Antibody variants against a helix-turn-helix DNA binding protein

The target is a helix-turn-helix DNA binding protein: MSDNEEHAERRPRWATKAEAAQHLGVHPNTVTRWANDGRITTYHFGPRLIRFDLNEIDAMGTAAAVRRS

The starting antibody Fv, numbered sequentially along each chain: VH: QVQLQQSGPRLVRPSQTLSLTCAISGDSVSNTEYMWSWIRQSPSRGLEWLGRTSYYGRWQNDYAVSVKSRITVNPDTSRNQFTLQLNSVTPEDTALYYCARVKDNEDSAPGQYFDYWGQGTLVTVSS VL: QSALTQPASVSGSPGQSITISCTGTSSNFGSSYSVNWYQQHPDKAPKVLLYEVSRRASGVSSRFSGSKSGNTASLTISGLQAEDQADYHCSSVTSSLLHVFGGGTKLTVL

In silico complex, binder last:
């Protein structure tokens, strides 16, 4: 059960597509493909305004969580 | 000002390779913000997207299904240009060829459109 | 044939409003806002007119407007002028990030 303070602090960290791509170390088109495949969530803040949640992305155990540079 | 200047042969024989070049001024072919495409236009098929190249830490190419087996789009950073190669052409490849820059809108997925176009090169494929 | 369907031609008189349709399938449209419109005068390259269904490119008159309902997008030109005589192309990006075009519409201003 994720009721501890650390999980309560998983509020969204909003990012554009380009920012999410940079965070993940992938092409922006890959972010779009993953969103279209349902692997990451596209959040809508208006008719045209979308954002991605970097905290959700990090929780996937993706390359961003293991990448070293 | 961004400008795309096309060059290449205008007559190609069947079974040969069609090669065209798009030289970029006012921007870089490796600018991660944009992608670079080839599009052709014929009376029978109208506008037809062929493929693109883009740089984001490495080069990535994507091609239309209809030409995927015959097409290559190559960037050249030293000359700030990108090329189209279309192998094994037939008279059905006769068309007006354009290069274009692809602008990607960060707020829409997918939100990609062609904001700058080259002048066009009419390529005739015939004996 | 063309992935998106447009009428082959439309016509109008100066000062009138006209609408050009662009119809596809759900697979043609990667998002609700993937539709773009290009204007092409004779012997010229296309130029972007509208993107994201209804956003005007820089320098485009407010006489040009766009909308979309379901699988049909529309370009509306109000206050029609002689220089609006051109070919108009719709396009979209699929969910696989492939570009598709309509067959084009020739607008004649009478």
């Amino acid at each position: 059960m994720s009721d501890n303070e650390e999980h309560a602090e998983r509020r969204p960290r909003w990012a554009t597509k380009a920012e999410a791509a940079q965070h993940l170390g992938v092409h922006p088109n890959t972010v779009t493909r993953w969103a279209n495949d349902g692997r990451i969530t596209t959040y809508h803040f208006g008719p045209r305004l979308i954002r991605f949640d970097l905290n959700e992305i990090d929780a996937m155990g993706t390359a961003a969580a293991v990448r070293r540079s | 000002q961004v400008q795309l200047q096309q060059s290449g042969p205008r007559l190609v024989r069947p079974s040969q390779t069609l090669s065209l070049t798009c030289a970029i001024s006012g921007d870089s072919v490796s600018n991660t913000e944009y992608m670079w495409s080839w599009i052709r236009q014929s009376p029978s098929r109208g506008l037809e997207w062929l493929g693109r190249t883009s740089y984001y830490g490495r080069w990535q190419n994507d091609y239309a299904v209809s030409v995927k087996s015959r097409i290559t789009v190559n960037p050249d950073t030293s000359r700030n240009q990108f090329t189209l190669q279309l192998n094994s052409v037939t008279p059905e490849d006769t068309a007006l060829y354009y290069c274009a820059r692809v602008k990607d809108n960060e707020d829409s997925a997918p939100g990609q459109y062609f904001d700058y176009w080259g002048q066009g090169t009419l390529v005739t494929v015939s004996s | 044939q063309s992935a998106l369907t447009q009428p082959a031609s439309v016509s109008g008189s100066p000062g009138q409003s006209i609408t050009i349709s662009c119809t596809g399938t759900s697979s043609n449209f990667g998002s609700s806002y993937s539709v773009n419109w290009y204007q092409q005068h004779p012997d010229k390259a296309p130029k972007v007119l509208l993107y994201e269904v209804s956003r005007r490119a820089s320098g485009v008159s407010s006489r040009f407007s766009g909308s979309k309902s379901g699988n049909t997008a529309s370009l509306t030109i109000s206050g029609l002028q002689a220089e609006d005589q051109a070919d108009y192309h719709c396009s979209s990006v699929t969910s696989s990030l492939l570009h598709v075009f309509g067959g084009g519409t020739k607008l004649t201003v009478l």

All structures and binding effects described here are predicted by computation, not measured in a laboratory.

1. Problem: In the starting design, our initial reference, VH M35 in CDR-H1 only grazes target H27 and N29. What does M35→N do? Solution: The replacement is predicted to be deleterious. The mutant cannot be placed reliably on the target, so the cause is uncertain, but methionine may provide nonpolar support that the shorter, polar asparagine cannot.

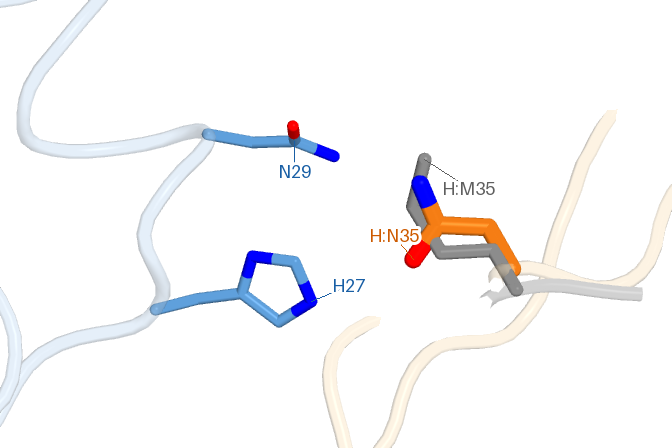
VH M35→N, with the old side chain in gray, the new one in orange, and target H27 and N29 in blue. Throughout, dashed lines are the polar contacts of just the one model drawn; only those that persist from model to model count as bonds in the text.

2. Problem: VH A109 in CDR-H3 lies just within reach of target T32 and I50. How does A109→F fare? Solution: It is predicted to be neutral, and alanine stays. The ring rests against target T32, A35, N36 and I50, while VH Y56 gains a hydrogen bond to the backbone of target A18. Perhaps the cost of accommodating a rigid ring offsets the added contact.

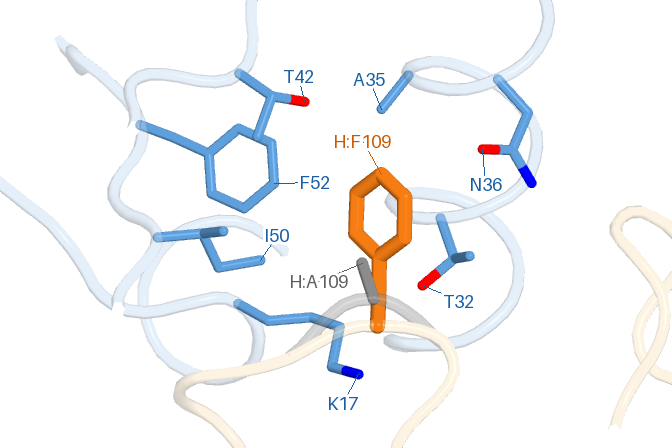
VH A109→F among target T32, A35, N36 and I50.

3. Problem: VH D107 in CDR-H3 lies against target L49, shares a backbone-to-backbone hydrogen bond with I50 and forms a salt bridge with R51. What follows from D107→L? Solution: The calculation disfavors this mutant and finds no dependable binding arrangement. Leucine branches like aspartate but has no charge, so losing the pairing with target R51 is a likely cause.

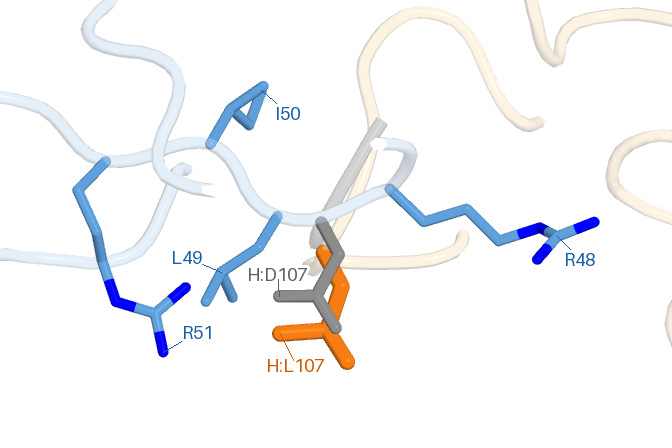
VH D107→L beside target R48, L49, I50 and R51.

4. Problem: VH N31 in CDR-H1 makes no lasting contact with the target. What is the effect of N31→S? Solution: The prediction is neutral, and the reference is unchanged. Serine also stays clear of the target, which probably explains the tolerance. VH Y56 loses its contact with target V26 at no evident cost.

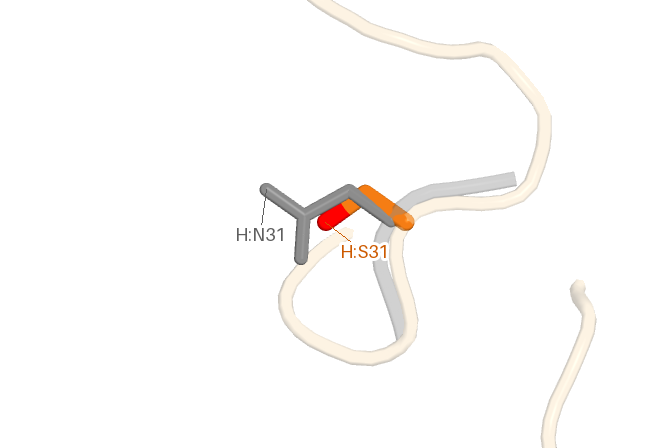
VH N31→S, with no target residue near enough to be drawn.

5. Problem: Return to VH D107, with its contacts to target L49, I50 and R51. How does D107→I compare with the reference? Solution: Isoleucine is predicted to be deleterious. No well-defined complex emerges, but the likely explanation matches that for leucine: a hydrocarbon side chain cannot stand in for a carboxylate next to an arginine.

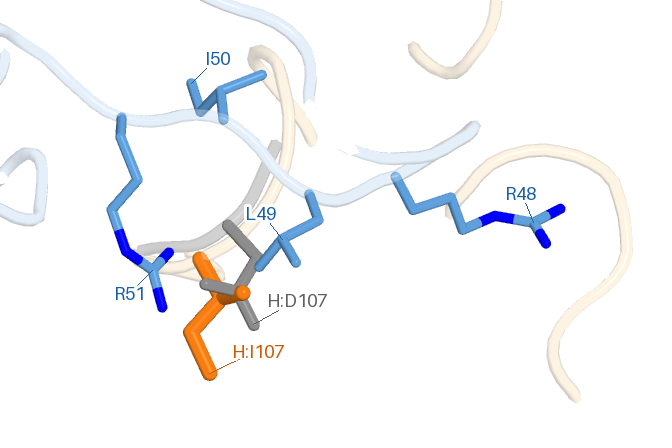
VH D107→I beside target R48, L49, I50 and R51.

6. Problem: VL S96 in CDR-L3 brushes target R33. What happens with S96→D? Solution: This replacement is disfavored by the calculation. The mutant's position on the target is uncertain, so contacts do not explain the result. An acid placed in the neighborhood of an arginine need not form a useful salt bridge.

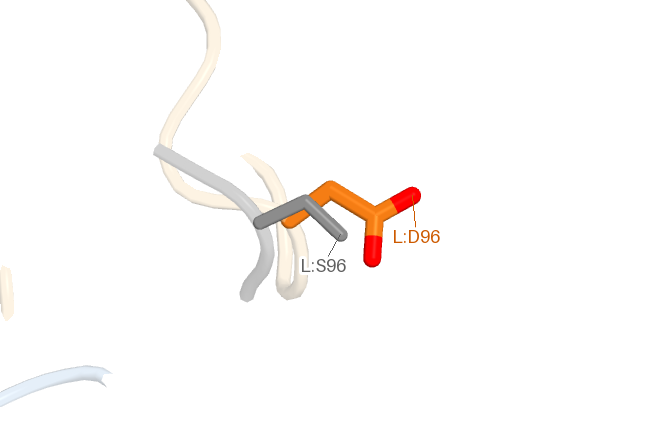
VL S96→D laid onto the pose of the reference, with no target residue near enough to be drawn.

7. Problem: VL R55 in CDR-L2 rests against target R48, although both are positively charged. What does R55→K bring? Solution: A deleterious effect is predicted, and the mutant has no trustworthy placement. Lysine keeps the repelling charge while giving up the flat guanidinium group, which may be what lets one arginine lie against another.

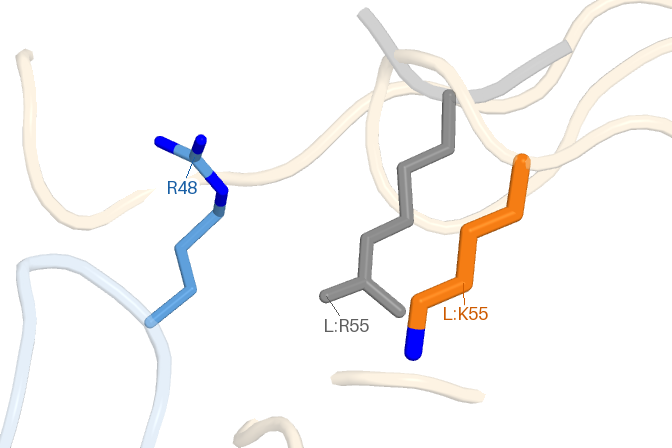
VL R55→K next to target R48.

8. Problem: VH A109 still makes only glancing contact with target T32 and I50. What should we expect of A109→L? Solution: Leucine is predicted to be beneficial, and this mutant becomes the reference. It nestles against target K17, T32, T42, I50 and F52. VH E106 gains a hydrogen bond to the backbone of target A18, while VH D107 loses its backbone bond to target I50. Smaller and more flexible than phenylalanine, leucine probably fits this partly nonpolar patch more easily.

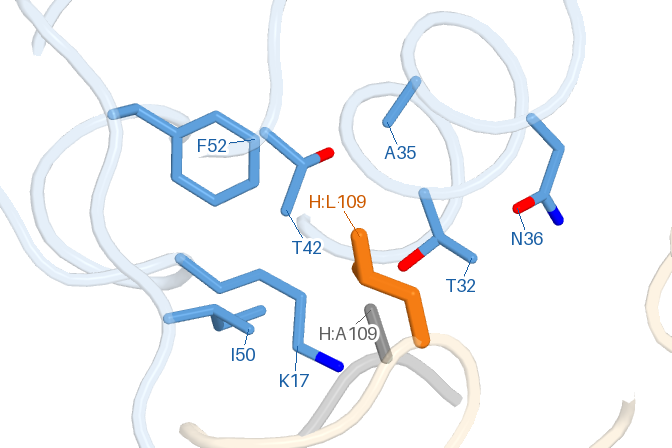
VH A109→L among target K17, T32, T42, I50 and F52.

9. Problem: VH D104 in CDR-H3 forms a salt bridge with target K17. How does D104→E turn out? Solution: The calculation strongly disfavors it, and yields no reliable picture of the complex. Since the charge is unchanged, geometry is the likely issue: an extra methylene may push the carboxylate out of position or crowd the loop.

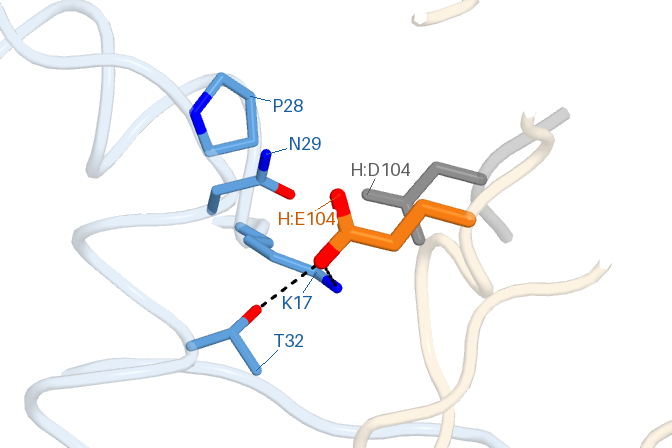
VH D104→E with target K17, P28, N29 and T32.

10. Problem: VH Y56 in CDR-H2 covers target A21, V26, H27 and P28. What comes of Y56→N? Solution: The mutant is predicted to be deleterious, so tyrosine stays. Asparagine still meets target H27 and P28 and hydrogen-bonds to the backbone of V26, but the packing against A21 and V26 is gone. The new bond apparently does not repay the loss of a broad aromatic surface.

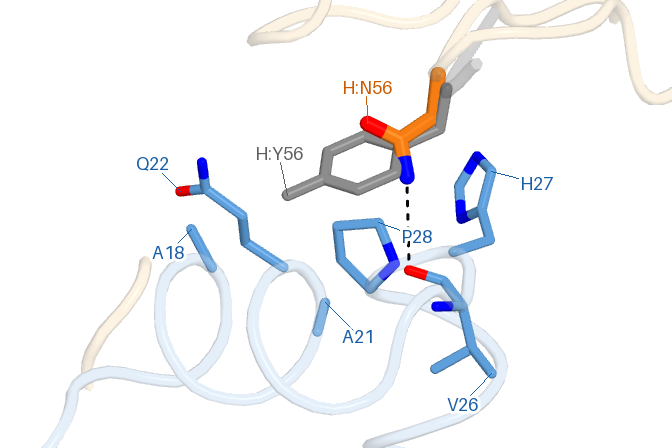
VH Y56→N against target A21, V26, H27 and P28.

11. Problem: VH E106 in CDR-H3 hydrogen-bonds to target T16 and the backbone of K17 and A18, and leans on A18. What does E106→D do? Solution: It is favored by the calculation and joins VH L109 in the reference. Aspartate keeps those interactions and adds packing against target K17, while VH Y56 gains a hydrogen bond to the backbone of target Q22. Backbone NH groups at the start of a helix suit a carboxylate, and the shorter side chain probably holds it there more snugly.

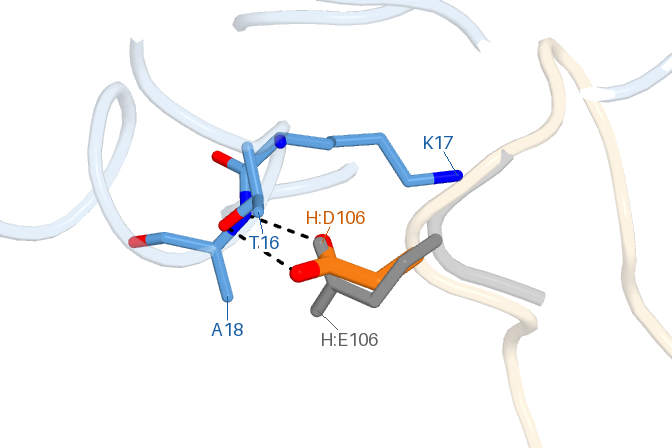
VH E106→D beside target T16, K17 and A18.

12. Problem: VL Y33 in CDR-L1 lies against the target loop residues P47 and R48. How does Y33→S fare? Solution: The replacement is predicted to be neutral and is not carried forward. Serine makes no persistent target contact. Meanwhile VH P110 comes to touch target T32, and VH L109 loses contact with target K17. The tyrosine's packing seems to contribute little.

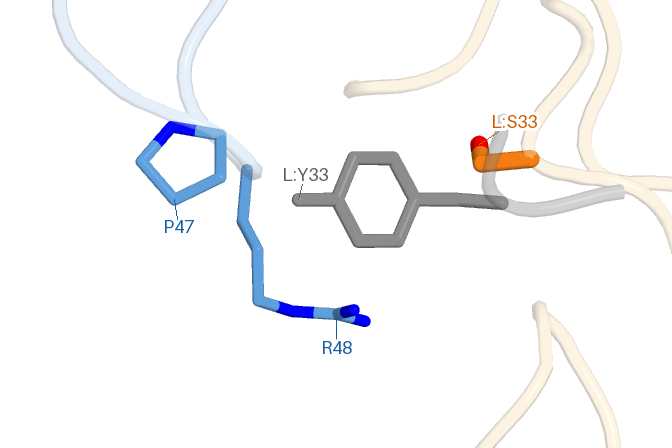
VL Y33→S near target P47 and R48.

13. Problem: VL S95 in CDR-L3 hydrogen-bonds through its backbone to target N36. What is the result of S95→W? Solution: Tryptophan is predicted to be strongly deleterious. It presses against target T32 and N36, but the hydrogen bond disappears. VH Y56 also loses target A21, and VL Y33 loses target P47 and R48. Such scattered losses suggest that the bulky ring shifts how the whole antibody sits.

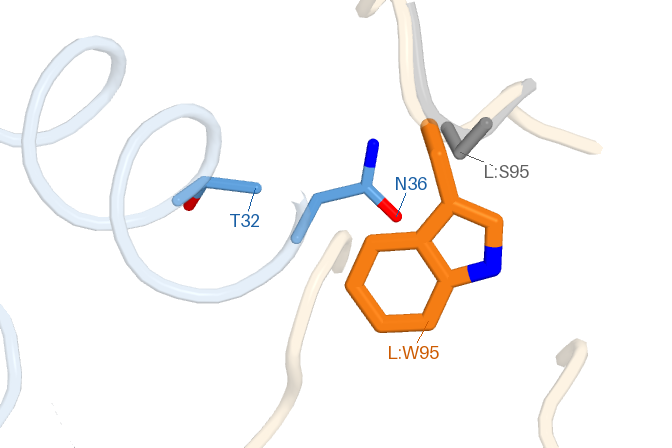
VL S95→W beside target T32 and N36.

14. Problem: VL Y33 remains against target P47 and R48 in the reference. What about Y33→Q? Solution: The calculation neither favors nor disfavors it, and tyrosine is kept. Glutamine does not settle on the target, and VH L109 again loses target K17. Together with the serine mutant, this suggests that the ring is dispensable.

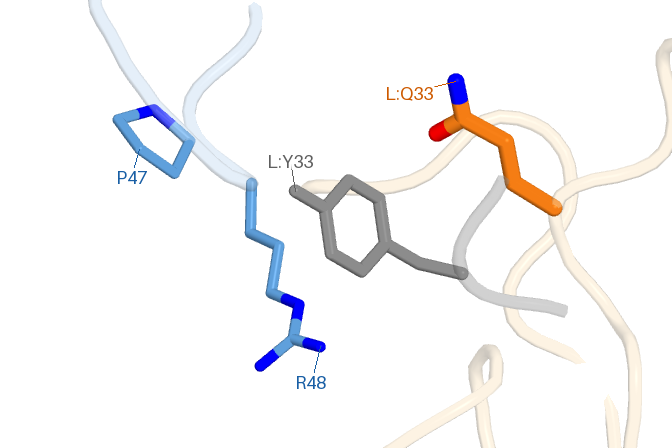
VL Y33→Q near target P47 and R48.

15. Problem: VH L109 touches target K17, T32, T42, I50 and F52. What happens with L109→D? Solution: Aspartate is disfavored by the calculation. It hydrogen-bonds to target T32, but its packing shrinks to T32 and I50. Target K17 also loses its contact with VH D106 and its hydrogen bonds to the backbone of VH N105 and S108. Stripping water from a charge beside nonpolar residues is probably costly.

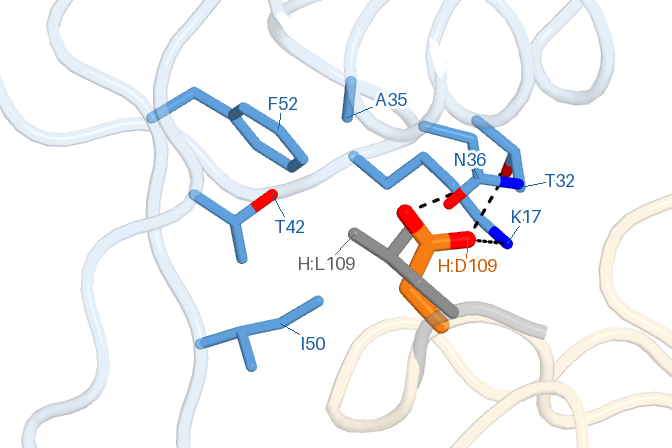
VH L109→D among target K17, T32, T42, I50 and F52.

16. Problem: VH P110 in CDR-H3 has no consistent target contact in the reference. What follows from P110→F? Solution: The predicted effect is beneficial, making this mutant the reference. Phenylalanine rests on target T32, and VH D107 regains its backbone bond with target I50. VH L109 gains a backbone hydrogen bond to target T32 and contact with A35, while leaving K17 and T42, and VH N105 loses its backbone bond to target K17. The gain may come from the ring, from freeing the loop of proline's constraint, or from both.

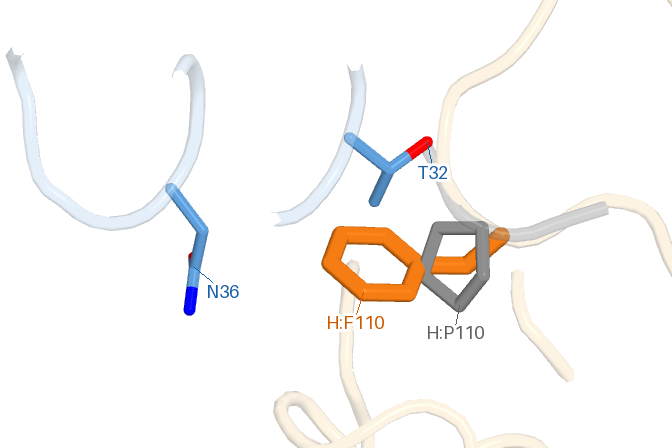
VH P110→F beside target T32 and N36.

17. Problem: VH L109 now lies against target T32, A35 and I50, with its backbone bonded to T32. How does L109→Q compare? Solution: Glutamine is predicted to be deleterious. It trades those contacts for a hydrogen bond to target N36, and VH Y56 loses its bond to the backbone of target Q22. As with aspartate, a polar interaction seems a poor substitute for leucine's nonpolar fit.

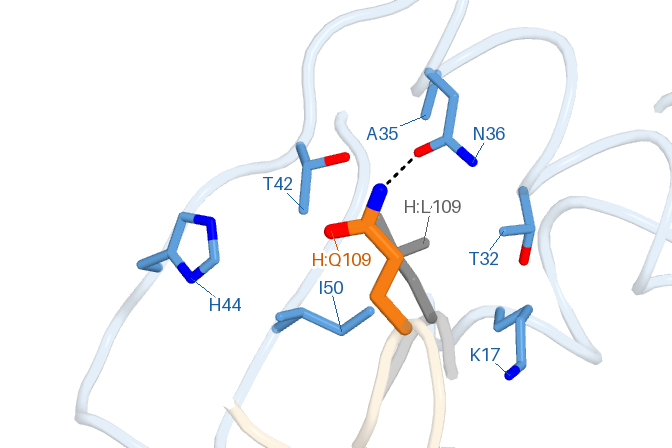
VH L109→Q among target T32, A35, N36 and I50.

18. Problem: VH D107 touches target L49, pairs with the backbone of I50 and forms a salt bridge with R51. What does D107→W do? Solution: The calculation disfavors it. Tryptophan keeps only the backbone bond with target I50, although VH N105 recovers its backbone bond to target K17. Leucine, isoleucine and tryptophan all remove the charge, which points to the salt bridge as this side chain's likely contribution.

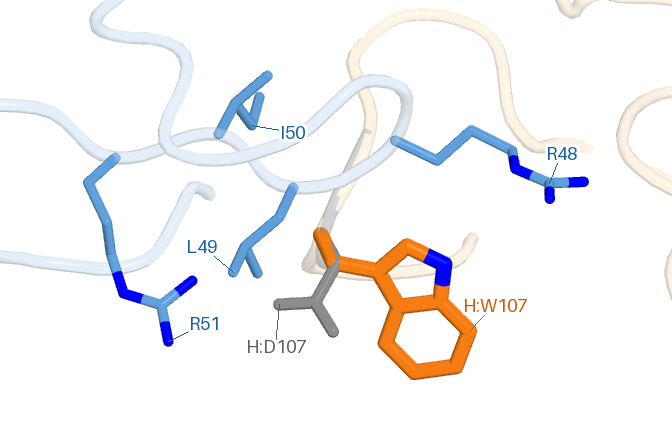
VH D107→W beside target R48, L49, I50 and R51.

The best design in the series carries VH A109→L, E106→D and P110→F. The calculation strongly favors it over the starting design, and its interface is predicted with moderate confidence.

Its sequence is: VH: QVQLQQSGPRLVRPSQTLSLTCAISGDSVSNTEYMWSWIRQSPSRGLEWLGRTSYYGRWQNDYAVSVKSRITVNPDTSRNQFTLQLNSVTPEDTALYYCARVKDNDDSLFGQYFDYWGQGTLVTVSS VL: QSALTQPASVSGSPGQSITISCTGTSSNFGSSYSVNWYQQHPDKAPKVLLYEVSRRASGVSSRFSGSKSGNTASLTISGLQAEDQADYHCSSVTSSLLHVFGGGTKLTVL

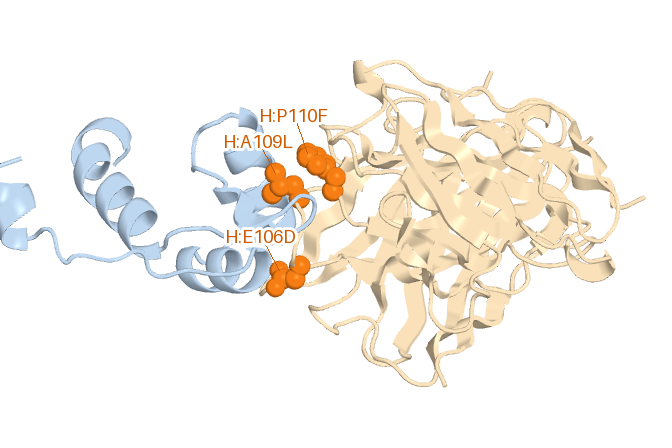
The whole final complex, with the target in pale blue, the antibody in pale orange and the side chains that differ from the start as orange spheres.

What, then, does this target want from a binder? The predictions favor a CDR-H3 that combines short acids with nonpolar side chains. VH D104 pairs with target K17, VH D106 meets the start of the target helix around T16 to A18, and VH D107 pairs with target R51. Aspartate is preferred to glutamate at both VH 104 and 106. Leucine is favored at VH 109, against target T32, A35 and I50, and phenylalanine at VH 110, against target T32.

Outside that loop, the predictions favor keeping the aromatic VH Y56 over target A21 and V26 to P28, along with VH M35, VL R55 and the small serines at VL 95 and 96. VH 31 and VL 33 tolerate the polar replacements tried. The calculation argues against a hydrophobic residue at VH 107 or a polar one at VH 109, and most strongly against a longer acid at VH 104 or a bulky ring at VL 95.